Mutating a minibinder against an Spx/MgsR family protein

The target is the Spx/MgsR family RNA polymerase-binding regulatory protein from Furfurilactobacillus.

Target sequence: MVIIYTTPFNRPSREAVQWFKRHNVPFTEIRITQHDRLSVKTLKRLIAASEDGVDSILARRSRSLKSISGLDTMSLNNLLKMMSLDSHLIHFPLIFDDERNILVTHGQEELGVFISHKERIAEMQALLRSHG

Starting binder: SRELEELAEEIRRRFAEIRRRVRREVGGEVPRRLVRAIKSVLLDKVLRGEVEDLERFRRIFDEVASAAERFIDGQNELEDLRRALAHVERVLG

The two are predicted to dock like this:
């Protein structure tokens, strides 16, 4: 089962959801706001599936992140608590396949892992035949 | 009611900071006008006493304010801000 963590009025989140719908890939969307938060437990699970740990899911250009004093020396648990309480610290969308232990954080080229190899080849062949 | 007065003050406070950040960190007339318009739709509804579901209204307020804050942070684009305005105009206007 694939879960897409999104936030409202966010173009990358919207585009990821549309990609899954267009390719008929089953998914569940969970919308994250300041009221409906990602738990520390869930953040730990996502980090475990990530290539770069918490850096894969941090919103690095966030003003909230830049305003944090002592970030470089902060414990991981404290950072995760802050991210749970303030979703502006989190990069969206977060696309998670628990069964395959895969986390995708952006880029439509990365989403191809969620469709079959045969379907990817067929899609590419159709695109190359269509010029317009 | 006191709840609506507190809500109006909360809207003003949050959008005052958003407008300051748009001016300092983004610039440009279009983003400033969009942020002002979103604030106006929200605030007009509260000041006219036309908020019947406070919880639903607070969720809408949070979502569109957050959309503007993410725009400032580079996580959202101008189109996201336009969609947030269109949304509040549709559901509250």
């Amino acid at each position: 089962m694939v879960i897409i963590y999104t936030t409202p009025f966010n173009r990358p989140s919207r585009e990821a959801v549309q990609w899954f719908k267009r390719h008929n890939v089953p998914f569940t969307e969970i919308r994250i706001t300041q009221h409906d938060r990602l738990s520390v437990k869930t953040l730990k699970r996502l980090i475990a599936a990530s290539e770069d740990g918490v850096d894969s899911i941090l919103a690095r250009r966030s003003r909230s992140l830049k305003s944090i004093s002592g970030l470089d020396t902060m414990s991981l648990n404290n950072l995760l608590k802050m991210m749970s309480l303030d979703s502006h610290l989190i990069h969206f969308p977060l696309i998670f396949d628990d069964e395959r232990n895969i986390l995708v954080t952006h880029g439509q080229e990365e989403l191809g892992v969620f469709i079959s190899h045969k379907e990817r080849i067929a899609e590419m062949q159709a695109l190359l035949r269509s010029h317009g | 009611s006191r709840e609506l007065e507190e809500l109006a003050e909360e809207i003003r406070r949050r959008f005052a900071e958003i407008r300051r950040r748009v001016r300092r960190e983004v610039g440009g007339e279009v983003p400033r006008r969009l942020v002002r318009a979103i604030k106006s739709v929200l605030l007009d509804k509260v000041l006219r006493g036309e908020v019947e579901d406070l919880e639903r209204f607070r969720r809408i307020f949070d979502e569109v304010a957050s959309a503007a804050e993410r725009f400032i942070d580079g996580q959202n684009e101008l189109e996201d801000l336009r969609r947030a305005l269109a949304h509040v105009e549709r559901v509250l206007g």

Every structure and every change in binding described here is a prediction, not a measurement.

Round 1. Leu7, in the binder's first helix, has no steady contact with the target. What does p.Leu7Ile do? Prediction: The calculation strongly disfavors it relative to the starting design. No reliable complex emerges. Isoleucine suits helices less well than leucine, so the cost may lie in the binder's own fold.

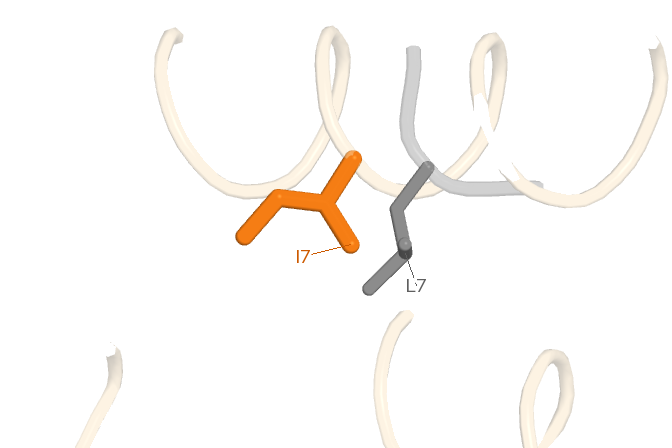
p.Leu7Ile, with no target residue near enough to draw; close-ups show old side chains in gray, new ones in orange and target residues in blue. Only one of the repeated predictions is pictured each time, with dashes for its possible hydrogen bonds; some don't hold up in repeat predictions, and the text doesn't count them.

Round 2. The binder's Glu10, also in helix 1, has no lasting target partner either. How does the charge reversal p.Glu10Arg fare? Prediction: It is heavily disfavored. The binder cannot be placed with confidence, and interface contacts do not explain why.

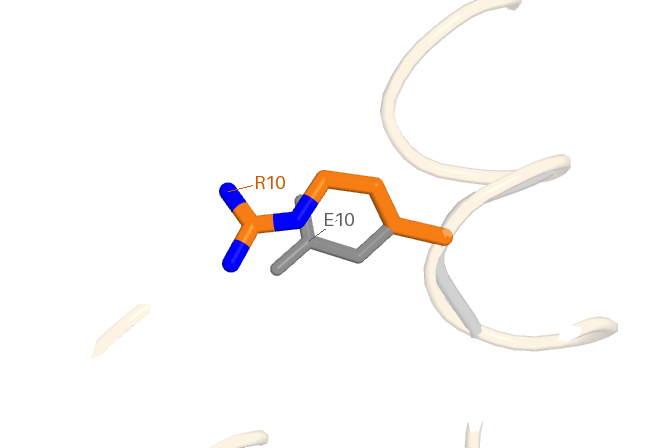
p.Glu10Arg overlaid on the earlier pose, with no target residue in range.

Round 3. Asn76, in the binder's loop between helices 3 and 4, hydrogen-bonds to the target's Asn10 and Phe9 backbone. What follows from p.Asn76Phe? Prediction: The mutation is disfavored. The ring lies against target Thr7, Phe9 and Asn10, but both bonds disappear, as does one from binder Arg70 to Thr7. Packing seems a poor replacement for these polar links.

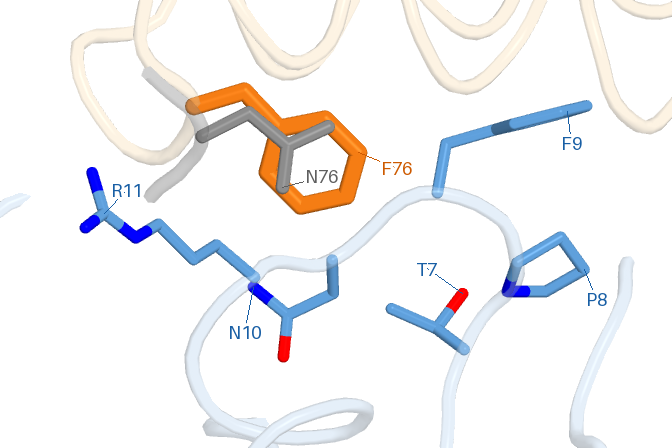
p.Asn76Phe with target Thr7, Phe9 and Asn10.

Round 4. The binder's loop residue Glu77 forms a salt bridge with target Arg11, while Glu79 in helix 4 grazes target Arg11 and Arg14. What about p.Glu77Gln/p.Glu79Trp? Prediction: The pair is strongly disfavored. No dependable binding pose is found. Removing two acids beside these arginines may weaken the predicted attraction, though neither mutation is tested alone.

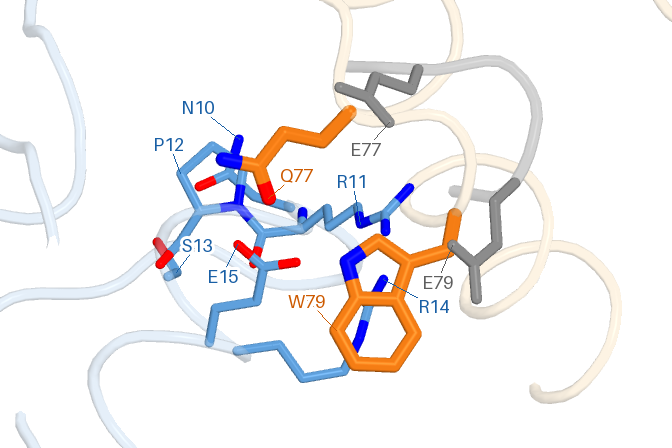
p.Glu77Gln/p.Glu79Trp overlaid on the earlier pose, near target Arg11 and Arg14.

Round 5. Asp73, in binder helix 3, rests against target Ser62 and Arg63 and hydrogen-bonds to the latter's backbone. How is p.Asp73Glu received? Prediction: The calculation disfavors it by a wide margin. Glu73 trades those contacts for a hydrogen bond to target Ser64. The charge is unchanged, so the extra length is the likely problem.

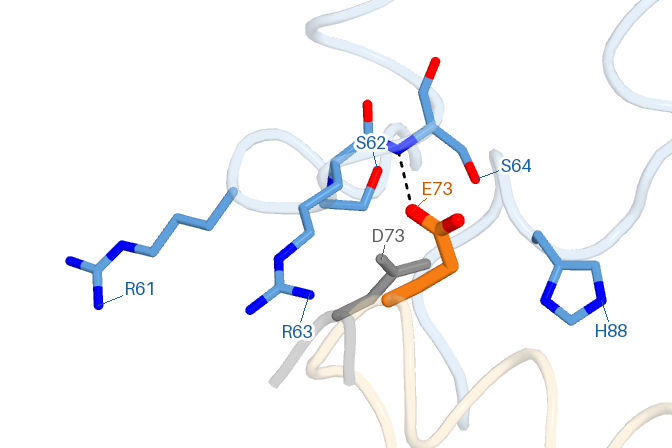
p.Asp73Glu beside target Ser62, Arg63 and Ser64.

Round 6. Glu63 in binder helix 3 lies against target Pro8 and Phe9, and binder Asn76 bonds to target Phe9 and Asn10. What does p.Glu63Leu/p.Asn76Ile bring? Prediction: It is sharply disfavored. The binder's placement becomes uncertain. Isoleucine, like phenylalanine, cannot make asparagine's side-chain hydrogen bonds, which may be part of the cause.

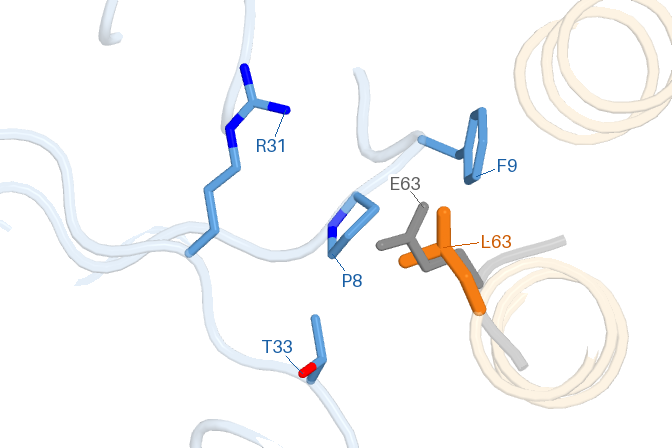
p.Glu63Leu with target Pro8, Phe9, Arg31 and Thr33.

Round 7. Ala37 in binder helix 2 has no steady target contact, while Arg83 in helix 4 touches the target's Arg14. What happens with p.Ala37Asp/p.Arg83Glu? Prediction: The calculation favors the pair, and both mutations enter the best design so far. Glu83 forms a salt bridge with Arg14, Asp37 stays out of contact, and binder Arg59 and Arg70 gain contacts with target His35 and the Ser87 backbone, respectively. Turning repulsion into attraction is a plausible reason, but the two mutations' effects cannot be separated.

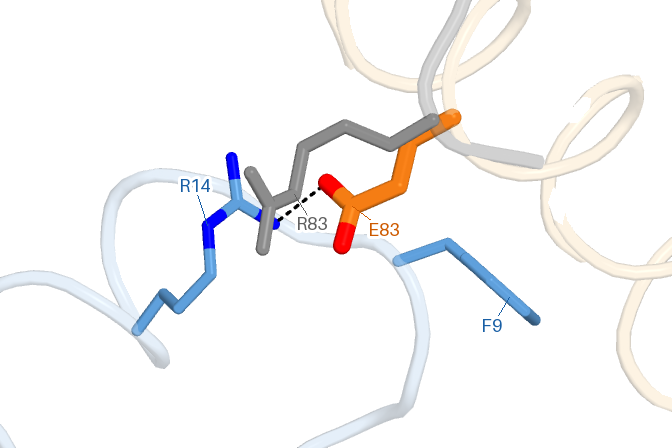
p.Arg83Glu with target Phe9 and Arg14.

Round 8. Glu69 in binder helix 3 both touches and hydrogen-bonds to target His88. What comes of removing its charge with p.Glu69Gln? Prediction: This is favored and carried forward. Gln69 keeps the packing without the bond. Binder Ser66 now meets His88, binder Asp62 bonds to target His35, and binder Gln75 leaves the His88 backbone for target Ala59. The benefit may come from this wider resettling.

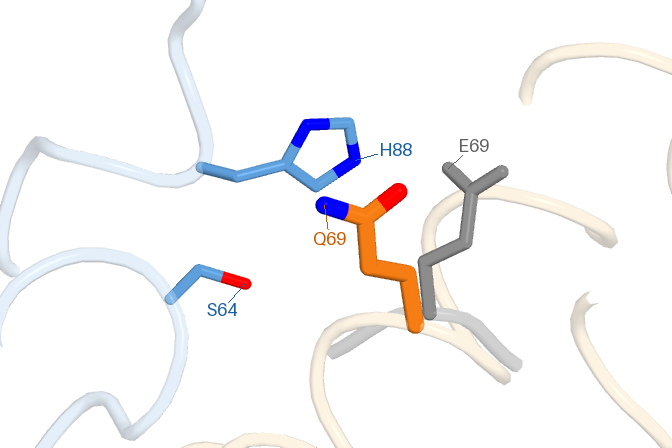
p.Glu69Gln with target Ser64 and His88.

Round 9. Val64 in binder helix 3 sits against the target's Phe9. How does p.Val64Gln compare with the best design so far? Prediction: It is strongly disfavored. No convincing complex forms, probably because a longer, polar side chain suits the aromatic ring less well than compact, nonpolar valine.

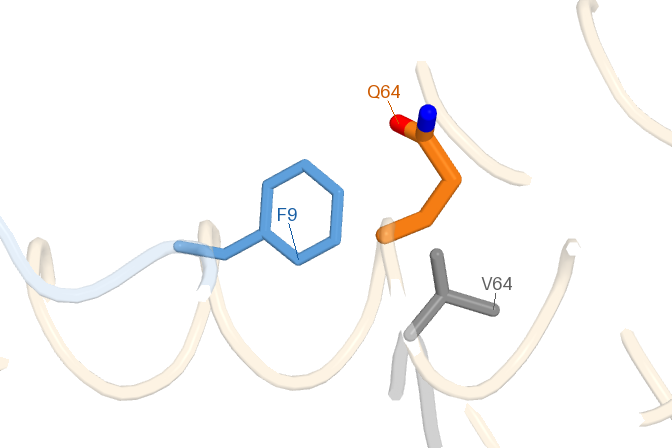
p.Val64Gln overlaid on the earlier pose, beside target Phe9.

Round 10. Arg32 in binder helix 2 makes no persistent contact with the target. What is the effect of p.Arg32Glu? Prediction: The calculation favors it, and it joins the best design so far. Glu32 has no steady partner either, so contacts do not explain the gain. A more negative binder might suit this arginine-rich site.

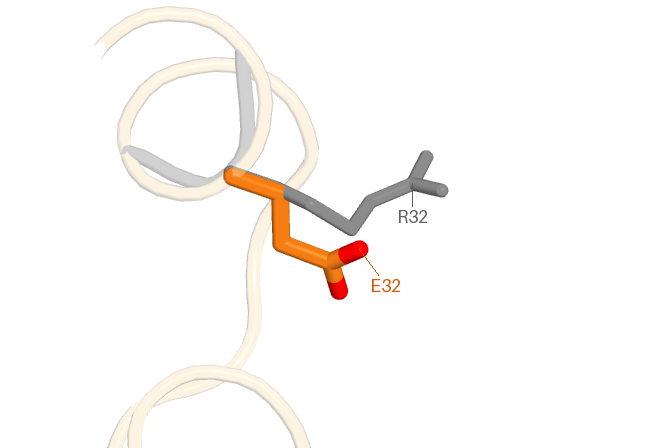
p.Arg32Glu, with no target residue close enough to show.

Round 11. Arg70 in binder helix 3 hydrogen-bonds to target Thr7 and Ser87 and leans on Thr7 and His88. What does p.Arg70Thr do? Prediction: It is heavily disfavored. Thr70 only brushes His88, apparently too short to reach the other partners. A new salt bridge from binder Glu63 to target Arg31 does not compensate.

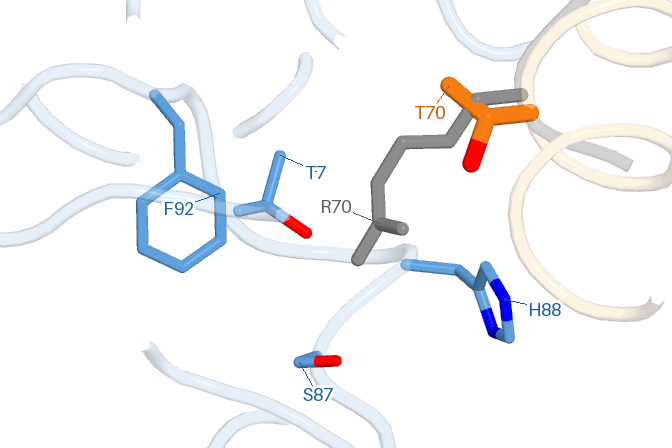
p.Arg70Thr with target Thr7, Ser87, His88 and Phe92.

Round 12. The binder's loop residue Gln75 touches target Ala59 and Ser62, and Ala84 in helix 4 touches target Phe9. How does p.Gln75Met/p.Ala84Leu fare? Prediction: The calculation strongly disfavors it. Both positions keep their partners and Met75 adds target Arg61, but the binder shifts, and its Val64 and Asp80 lose Phe9. Leucine may crowd that ring, although methionine could share the blame.

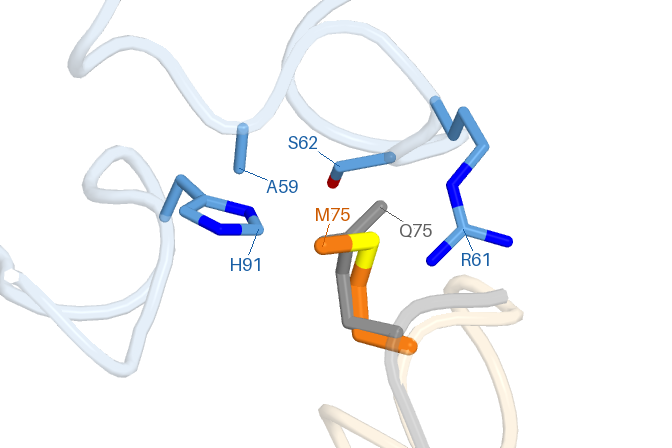
p.Gln75Met with target Ala59, Arg61 and Ser62.

Round 13. Ser66 in binder helix 3 touches and hydrogen-bonds to target His88, while binder Ala84 meets target Phe9. What about p.Ser66Leu/p.Ala84Trp? Prediction: The pair is disfavored by a large margin. No trustworthy pose results. Added bulk at either small position, or loss of the serine hydroxyl, could be responsible.

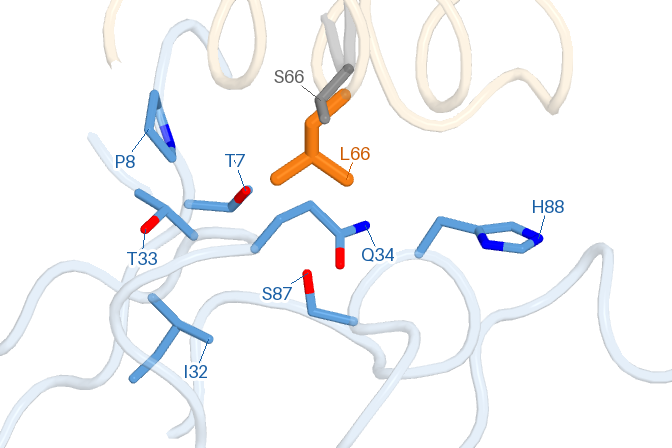
p.Ser66Leu with target residues including Thr7, Ser87 and His88.

Round 14. Ile72 in binder helix 3 hydrogen-bonds through its backbone to target Arg63. What happens with p.Ile72Gly? Prediction: It is sharply disfavored. Gly72 has no steady target contact, and backbone-mediated bonds linking binder Glu25 and Asp73 to the target's Arg63–Ser64 stretch vanish. Flexible glycine probably loosens this end of the helix.

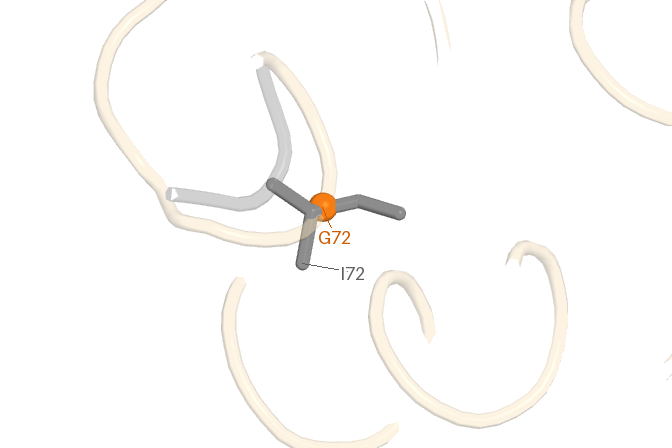
p.Ile72Gly, with no target residue near enough to draw.

Round 15. His87 in binder helix 4 rests on target Phe9. How does the larger ring of p.His87Trp do? Prediction: The calculation disfavors it. Trp87 still meets Phe9 and binder Gln69 gains a bond to target His88, but binder Glu25 and Arg70 lose backbone-mediated bonds with target Arg63 and Ser87, respectively. The bulk may nudge the interface out of alignment.

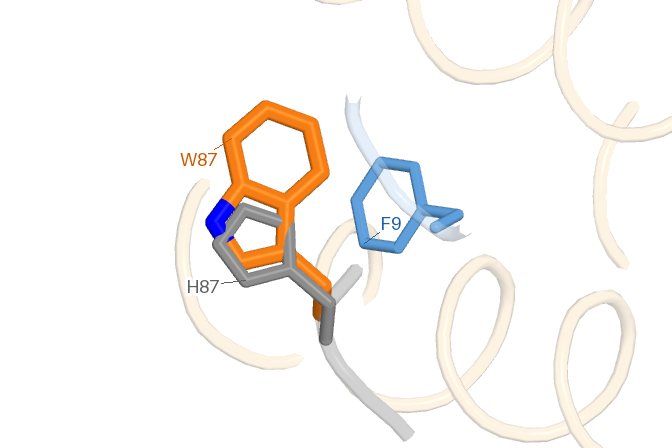
p.His87Trp beside target Phe9.

Round 16. The binder's Gln69 lies against target His88. What does shortening it with p.Gln69Asn do? Prediction: This is strongly disfavored. Asn69 still touches His88, but binder Asp73 loses its backbone bond to target Arg63, and binder Gln75 returns from target Ala59 to the His88 backbone. A neutral amide is evidently not enough; glutamine's length or greater helix preference may matter.

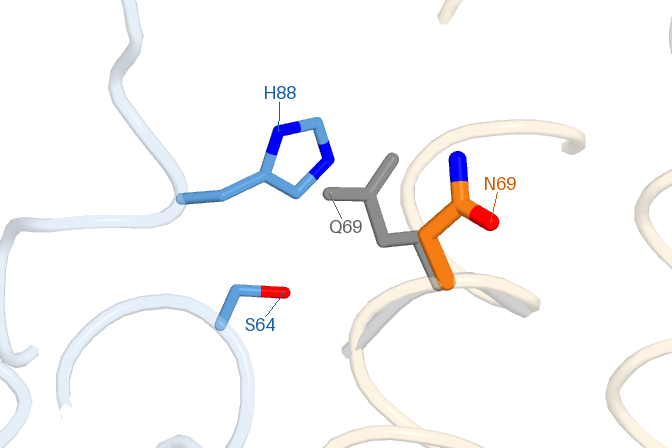
p.Gln69Asn with target Ser64 and His88.

Round 17. Binder Glu63 touches target Pro8, Phe9 and Thr33, and binder Arg70 engages target Thr7, Ser87 and His88. What follows from p.Glu63Leu/p.Arg70Asp? Prediction: The calculation heavily disfavors the pair. Leu63 keeps Pro8 and Phe9 but loses Thr33, and Asp70 merely skims His88. Given round 11, losing arginine's reach is a likely contributor.

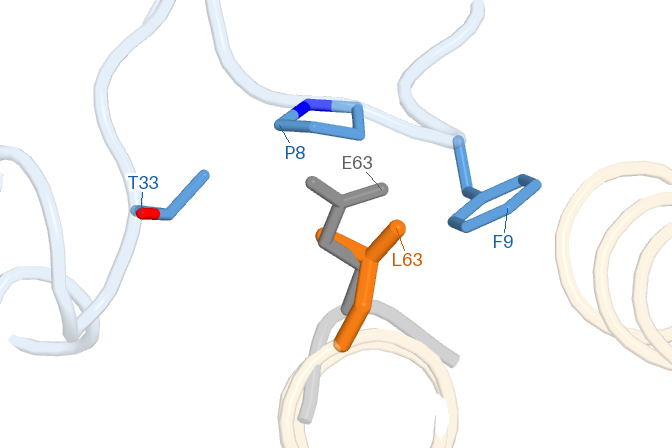
p.Glu63Leu with target Pro8, Phe9 and Thr33.

Round 18. The binder's own Arg14, in helix 1, grazes target His88, and its Ala84 touches target Phe9. How is p.Arg14Leu/p.Ala84Glu received? Prediction: It is strongly disfavored. The complex cannot be modelled with confidence. A larger, charged residue may fit badly against Phe9, though the helix 1 mutation could also contribute.

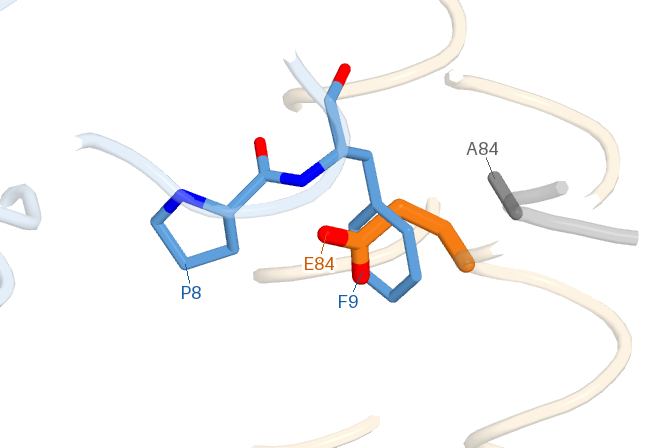
p.Ala84Glu overlaid on the earlier pose, near target Pro8 and Phe9.

Round 19. Binder Ser66 bonds to target His88, while binder Asp73 touches target Ser62 and bonds to Ser64 and the Arg63 backbone. What does p.Ser66Pro/p.Asp73Glu bring? Prediction: The calculation disfavors it by a wide margin. Pro66 bonds to His88 through its backbone and Glu73 bonds to all three partners, but binder Glu25 and Arg70 lose backbone-mediated bonds to the target. Proline may distort helix 3, and p.Asp73Glu is already costly alone in round 5.

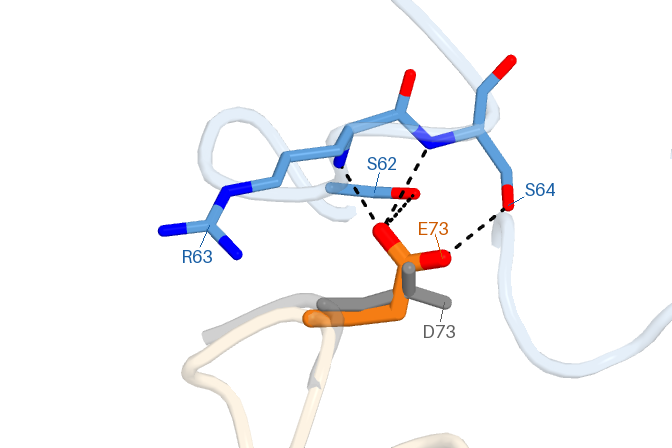
p.Asp73Glu with target Ser62, Arg63 and Ser64.

The best design overall comes from round 10 and carries p.Arg32Glu/p.Ala37Asp/p.Glu69Gln/p.Arg83Glu. The calculation strongly favors it over the start and models its interface with confidence.

Final binder: SRELEELAEEIRRRFAEIRRRVRREVGGEVPERLVRDIKSVLLDKVLRGEVEDLERFRRIFDEVASAAQRFIDGQNELEDLREALAHVERVLG

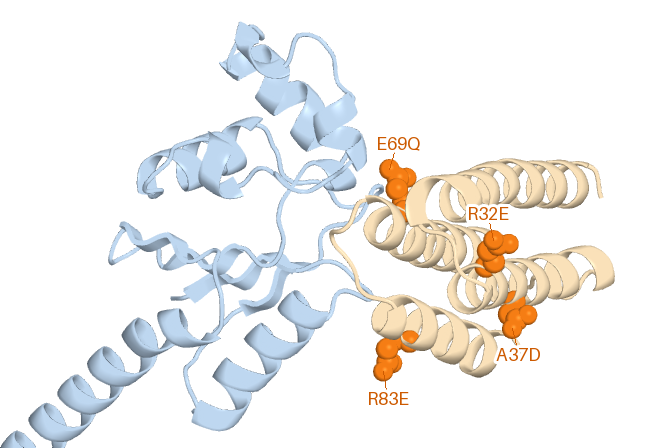
The whole final complex, with the target in pale blue, the binder in pale orange and the mutated side chains as orange spheres.

The predictions favor a binder that surrounds the target's Phe9 with Glu63, Val64, Ala67, Asp80, Ala84 and His87. They prefer compact, nonpolar valine at 64 and histidine over tryptophan at 87. Position 84 probably needs to stay small, although larger residues there are tried only alongside other mutations.

Around that core, they favor polar side chains of suitable reach: a long Arg70 for target Thr7 and Ser87, a short Asp73 for target Ser62 to Ser64, Asn76 for target Phe9 and Asn10, and Ser66 and Gln69 for target His88. Acids face the target's arginines, with binder Glu25, Glu77 and Asp80 pairing with Arg63, Arg11 and Arg14, respectively. Further acids are favored at binder position 32 and, jointly, at 37 and 83, though none is among the final design's steady contacts.

The predictions argue against added bulk around target Phe9, hydrophobic replacements for hydrogen-bonding residues, and glycine or proline in helix 3. They also favor keeping the binder's Leu7 and Glu10, even though neither has a steady contact with the target.